Client: The target is a type I restriction modification DNA specificity domain-containing protein from Opitutae: MAGRYKAYPEYKDSEVGWLGAIPSLWRVTALKRLCCLRTGLTPPTSNQSHYSDEETDFPWFRPEDLTEELKDSRASKYLTEAGWSMMRPVPSDSVLICCIGTIGKAGYVSCEAVTNQQITAATFRENSRYYFYVVLAARSELNESATGNVLKILNSERLGGVYFPIPPLPEQKQIARFLDHETGKIDVRDWEPAEKGEE

The starting binder is a nanobody: QVQLVETGGGLVQAGGSLRLSCATSGFTFDNYIKGWYRQAPGKERELVASIVDEDFTVYADSVKGRFTISRDNAKNTISLEMNSLKPDDTAVYYCNIRSAGDPGDENWGQGTQVTVSS

Co-folded model of the target and the binder:
């Protein structure tokens, strides 16, 4: 069938166990070199003036708020301006990763956000939506990098040491756009370019 | 300076109950992972129960349903209610607090002995 794109012409061993073979033009590097990582916190609960009973512009995320079933995760709790002022927000288009307890549960946010201490936010320099899907695919590797058995903890050093695949930026955008449509049907490691005959 | 002081240990008959308490001082309590660990003679220290935040608490399988961890953020205390005690629960119990984001920010108490007689 003329008009369908083929799989990549060449693959190489990434030398990273959870990745296996990757297209030869892709690179790999440690997560800490791709993003800024920021672990959240809980404002002192003894001072309820930090917390709002109503929705505000100051969303505070916890692991139960993270979802891959929606384009964006939504907070169920909000801060007041006073609570927010003691936080260090992450920007829109950040990836929120649970690093205590349910390791690797992740969500994407399209707003400024803050989180509790179980979540480490990753703000990527390149396509954050692509890397959100990489985080989802990495969940087993993130769990293997965590320590503990009763309570699993993936500290920022270990999280930042996990190796991620780096396609060229145009491909990151193409992969993210495709996976947004498929919503978790395809592991990013198995992605192939579309064939030309499918218009 | 951060200090942790355990109280409430002692000798109890099997089936009995004890309440351990850990007083802490010197910082924002809410942002730390709070836990009780135990170490029996000749064994490694193991996590018994932990509070990560208001809505996330974990227990070792061996104590689930019998032990309850709680905290009082206003008083900076961590408690462990131990019910239906078994001889296998005999150990030195330690409270622990640590930061999720800074592995060097971890603090231990000196421990309190719990002995469960058959």
């Amino acid at each position: 069938m003329a008009g369908r794109y083929k799989a990549y012409p060449e693959y190489k061993d990434s030398e990273v166990g959870w990745l296996g073979a990757i297209p030869s033009l892709w690179r790999v590097t440690a997560l800490k070199r791709l993003c800024c990582l920021r672990t959240g916190l809980t404002p002192p609960t003894s001072n309820q003036s930090h917390y709002s009973d109503e929705e505000t512009d100051f969303p505070w995320f916890r692991p139960e708020d993270l979802t891959e079933e929606l384009k964006d995760s939504r907070a169920s709790k909000y801060l007041t301006e006073a609570g927010w002022s003691m936080m260090r927000p992450v920007p829109s288009d950040s990836v929120l990763i649970c690093c205590i307890g349910t390791i690797g549960k992740a969500g994407y946010v399209s707003c400024e956000a803050v989180t509790n201490q179980q979540i480490t936010a990753a703000t990527f320099r390149e396509n954050s939506r692509y890397y959100f899907y990489v985080v989802l695919a990495a969940r087993s590797e993130l769990n293997e990098s965590a320590t503990g058995n009763v309570l699993k903890i993936l500290n920022s050093e270990r999280l930042g040491g996990v190796y991620f695949p780096i396609p060229p930026l145009p491909e990151q955008k193409q992969i993210a756009r495709f996976l947004d449509h498929e919503t978790g049907k395809i592991d990013v490691r198995d992605w192939e370019p579309a064939e030309k005959g499918e218009e | 300076q951060v200090q942790l002081v355990e109280t409430g240990g002692g000798l109890v008959q099997a089936g009995g109950s004890l309440r351990l308490s850990c007083a802490t001082s010197g910082f924002t309590f809410d942002n730390y992972i709070k836990g009780w660990y135990r170490q029996a003679p000749g064994k490694e220290r193991e996590l018994v129960a932990s509070i990560v935040d208001e809505d996330f608490t974990v227990y070792a399988d061996s104590v689930k349903g019998r032990f309850t961890i709680s905290r009082d953020n206003a008083k900076n205390t961590i408690s462990l209610e131990m019910n239906s005690l078994k001889p296998d629960d005999t150990a030195v119990y330690y409270c622990n607090i640590r930061s999720a984001g800074d592995p060097g920010d971890e603090n231990w108490g000196q421990g309190t002995q719990v002995t469960v007689s058959s």

Where do they meet?

Consultant: Mostly on target loops. In the binder's CDR1, Asp30 and Asn31 lie along the target's Leu41 to Thr45 stretch. In CDR2, Val52 sits against target Ile100, Gln118 and Leu151, while Val58 covers target Val150 and Leu151. Numbering is sequential along each chain and follows no antibody scheme. All the complexes are models, so structures and binding outcomes alike are predicted rather than measured.

Client: What does V52W do in CDR2?

Consultant: Predicted binding is greatly reduced. Valine nestles among target Ile100, Gln118 and Leu151, and its backbone hydrogen-bonds to Gln117. With tryptophan, the binder cannot be placed reliably, perhaps because the indole is too bulky. The starting design remains the parent sequence.

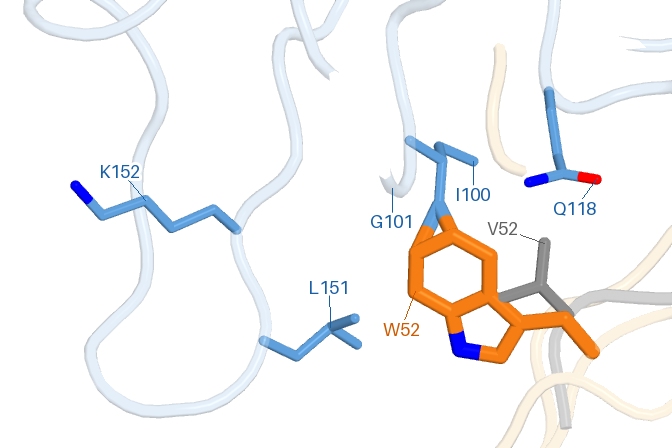
V52W beside target Ile100, Gln118 and Leu151, with the old side chain gray, the new one orange and target residues blue. Here and below, any dashes link polar atoms that lie close in one sampled model; the text counts only contacts that most of the models share.

Client: And D53Q together with F56Y?

Consultant: This variant ranks higher and becomes the parent sequence. Binder residue 53 loses its charge and switches its hydrogen bond from target Asn116 to Gln117. Tyr56 rests on target Gly101, as phenylalanine does. Since the mutations arrive together, neither can take the credit alone.

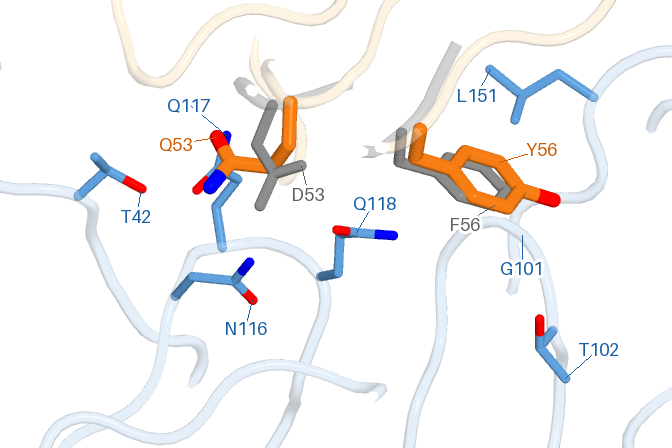
D53Q and F56Y with target Gly101, Asn116 and Gln117.

Client: What about V52I with Y56S?

Consultant: It is expected to be a weaker binder, so neither mutation is kept. Ile52 retains valine's packing partners, but Ser56 has no lasting contact, and the binder's Gln53 shifts from target Gln117 to Gln118. Losing the ring is a plausible cause, though isoleucine may contribute.

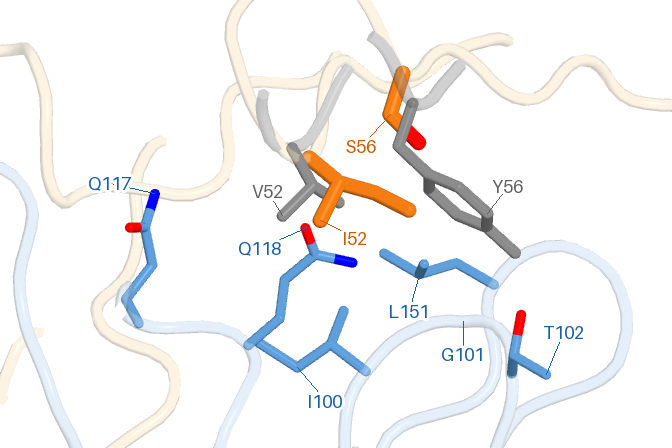
V52I and Y56S with target Ile100, Gly101, Gln118 and Leu151.

Client: How does D30Q fare in CDR1?

Consultant: It ranks far below the parent sequence. Asp30 fits against target Thr42, Pro44 and Thr45, hydrogen-bonding to Thr45's side chain and backbone, and through its own backbone to Gln117. Glutamine bonds to the target backbone at Thr42, Pro43 and Thr45, but loses the bond to Thr45's side chain, and neither it nor binder Gln53 bonds to Gln117. The longer side chain seems to upset a closely fitted network.

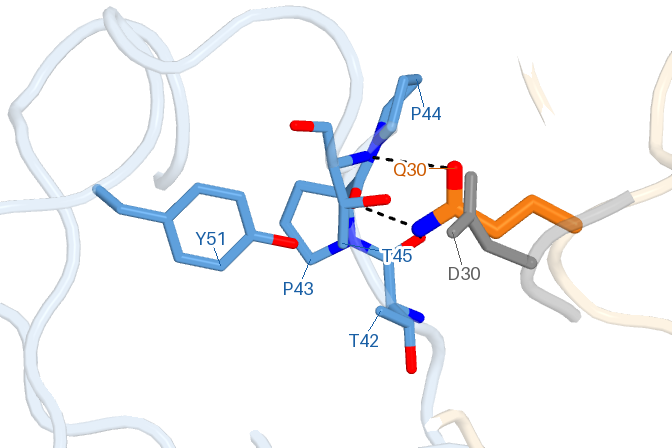
D30Q against target Thr42, Pro43, Pro44 and Thr45.

Client: And its neighbor, with N31L?

Consultant: That variant is predicted to bind much more weakly. Asn31 contacts target Leu41 and Thr42 and hydrogen-bonds to the Thr42 backbone. Leucine's side chain cannot make that bond and only grazes Leu41. The binder's Asp30 also loses contacts with Thr42 and Thr45, and new bonds from binder Gln53 and Glu54 apparently do not compensate.

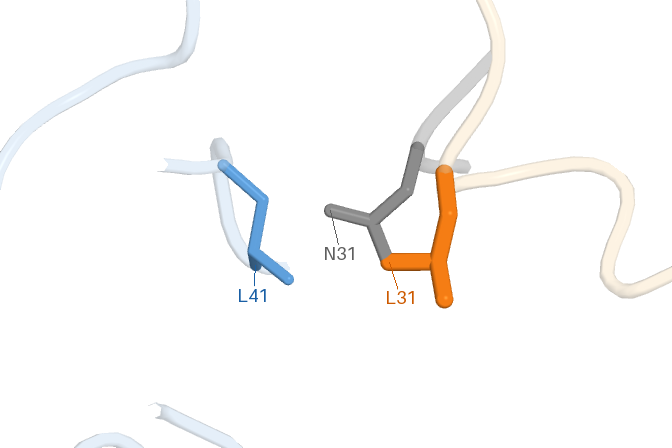
N31L near target Leu41, with the old binder laid onto the new pose.

Client: What happens with Y56L?

Consultant: Predicted binding is reduced, and tyrosine stays. Leucine gives up the contact with target Gly101 and just brushes Gln118. Glycine leaves its backbone exposed, and a flat ring probably covers that surface better than a branched chain.

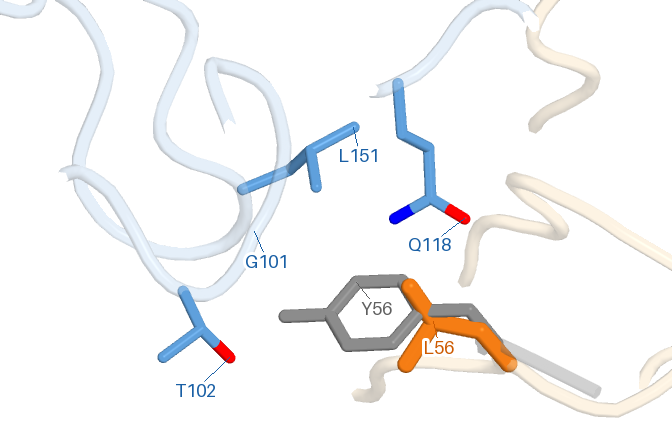
Y56L with target Gly101 and Gln118.

Client: What about D30S?

Consultant: It ranks lower. Serine only skims the target residues that Asp30 holds, without its hydrogen bonds. Binder Asn31 also loses its packing against target Thr42, and Gln53 trades target Gln117 for Gln118. Serine may be too short here, as glutamine may be too long, and both lack aspartate's charge.

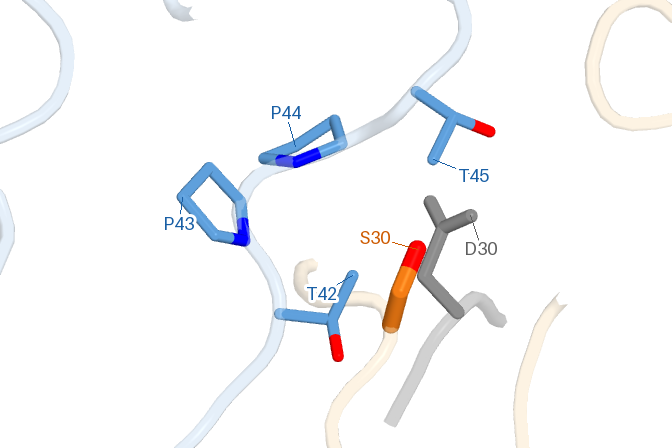
D30S beside the target loop from Thr42 to Thr45.

Client: How does V52F compare with the parent sequence?

Consultant: It is expected to be a far weaker binder. Valine's fit against target Ile100, Gln118 and Leu151 gives way to a complex with no dependable arrangement. Hydrophobicity alone appears insufficient at this position.

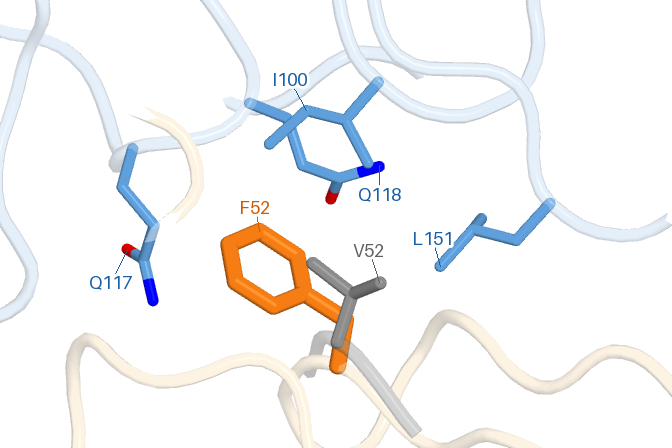
V52F among target Ile100, Gln117, Gln118 and Leu151.

Client: And V52H?

Consultant: Predicted binding is sharply reduced, and the binder's placement is again too uncertain to describe contacts. Histidine is smaller and more polar than phenylalanine, which suggests that valine's niche rejects rigid rings generally.

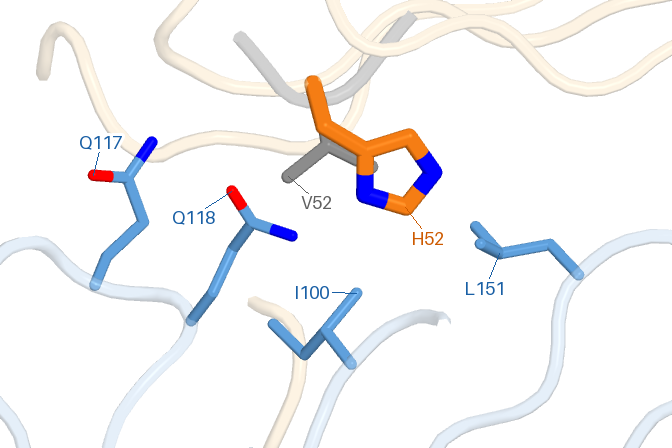
V52H laid onto the earlier design's pose, near target Ile100, Gln118 and Leu151.

Client: What does G101Q do in the binder's CDR3?

Consultant: Predicted binding is improved, and the mutation joins the parent sequence. The binder's glycine makes no persistent contact, whereas glutamine reaches target Thr39 and Asn155 and hydrogen-bonds to the backbone and side chain of Ser156. Binder Tyr56 also gains contact with target Leu151, and binder Ala100 with target Ile100. The amide probably supplies an extra polar anchor.

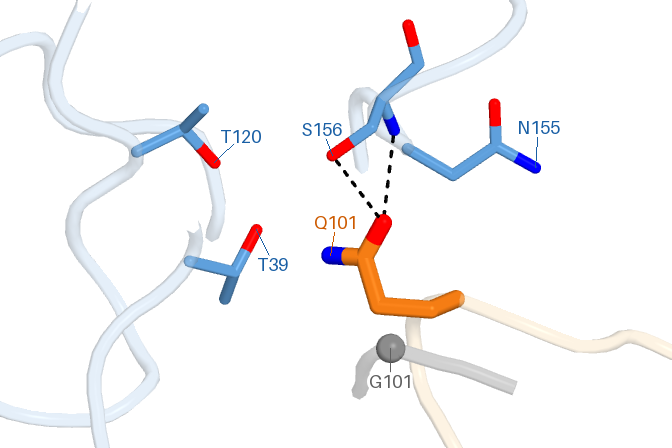
G101Q with target Thr39, Asn155 and Ser156.

Client: And T28D in CDR1?

Consultant: This variant is predicted to bind more tightly, so Asp28 is carried forward. Thr28 has no stable contact, and aspartate only lightly meets target Leu41, while binder Ile33 gains packing against target Ile100. These small changes do not clearly explain the gain.

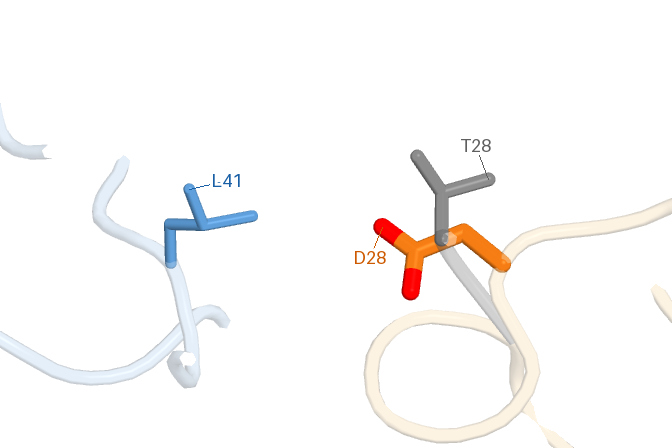
T28D near target Leu41.

Client: What about Q53D combined with V58A?

Consultant: Predicted binding is essentially unchanged, and the parent sequence stands. Gln53's hydrogen bonds to target Thr42 and Gln117 give way to faint contacts with Asn116 and Gln118. Ala58 still lies against target Val150 and Leu151, and binder Ser50 now meets Leu151 too. Both mutations may be tolerated, or their effects may cancel.

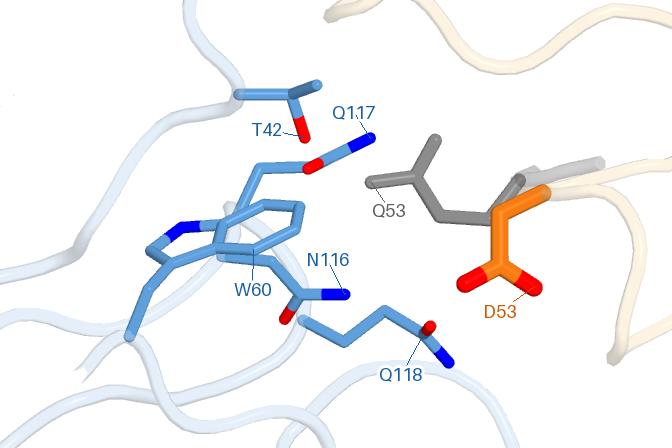
Q53D with target Thr42, Asn116, Gln117 and Gln118.

Client: How does N31E fare?

Consultant: It ranks much lower. Glutamate keeps none of asparagine's hold on target Leu41 and Thr42, and binder Asp30 and Gln53 both lose their bonds to target Gln117. As with leucine, removing the short amide seems to loosen the surrounding interface.

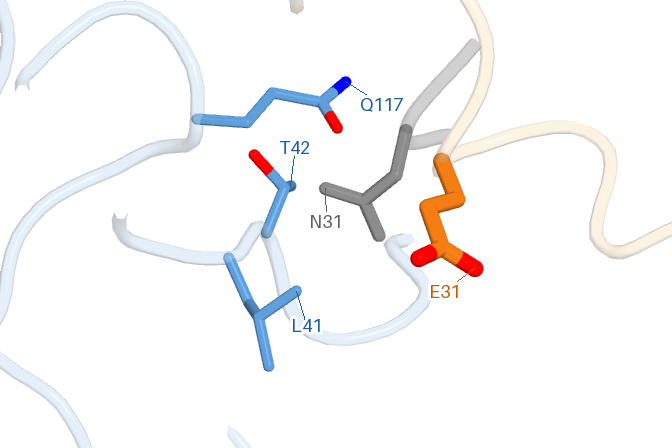
N31E with target Leu41, Thr42 and Gln117.

Client: What does V52L do?

Consultant: The variant ranks about level with the parent sequence, which keeps valine. Leucine still contacts target Ile100 and Gln118, exchanging Leu151 for Gln117. Binder Ile33 loses contact with Ile100, and Gln53 its bond to target Thr42, at little apparent cost. A flexible aliphatic chain can presumably adapt where rings cannot.

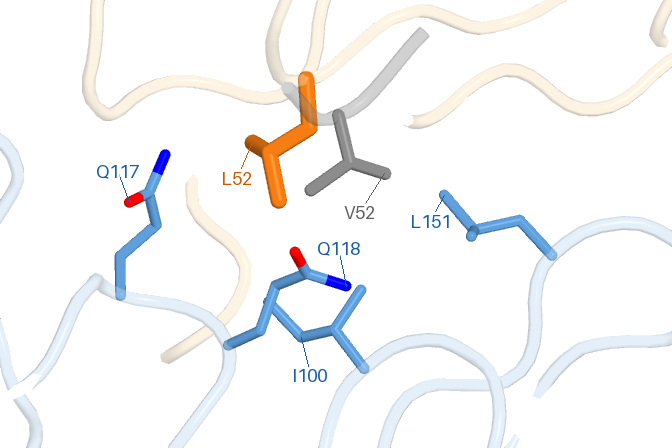
V52L among target Ile100, Gln117, Gln118 and Leu151.

Client: And Y56F?

Consultant: Predicted binding stays about the same, and tyrosine is retained. Either ring lies on target Gly101, so the hydroxyl looks dispensable.

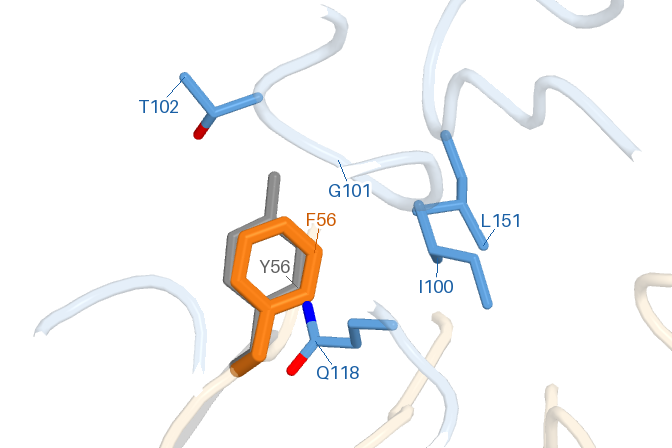
Y56F with target Gly101, Thr102 and Leu151.

Client: Which design is best overall?

Consultant: The one carrying T28D, D53Q, F56Y and G101Q. It ranks far above the start and has a confidently modeled interface. Its sequence is: QVQLVETGGGLVQAGGSLRLSCATSGFDFDNYIKGWYRQAPGKERELVASIVQEDYTVYADSVKGRFTISRDNAKNTISLEMNSLKPDDTAVYYCNIRSAQDPGDENWGQGTQVTVSS

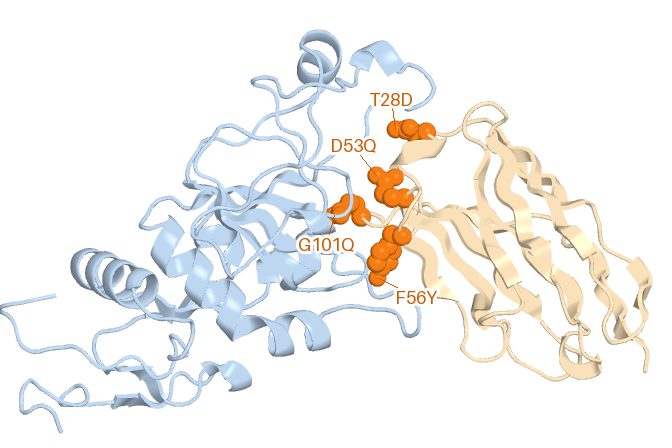
The whole final complex, with the target pale blue, the binder pale orange and the T28D, D53Q, F56Y and G101Q side chains as orange spheres.

Client: So what does this target want from a binder?

Consultant: The predictions favor short polar side chains in CDR1, with Asp30 and Asn31 hydrogen-bonded to the target's Thr42 to Thr45 loop. In CDR2 they favor valine or leucine at 52 beside target Ile100, and an aromatic ring at 56 over target Gly101. In CDR3, glutamine at 101 extends the interface to target Ser156. The binder's Asp28 helps for unclear reasons, while Gln53's own contribution is unresolved. Avoid rings at binder position 52, losing the ring at 56, and replacements at 30 or 31 that disturb their hydrogen bonds.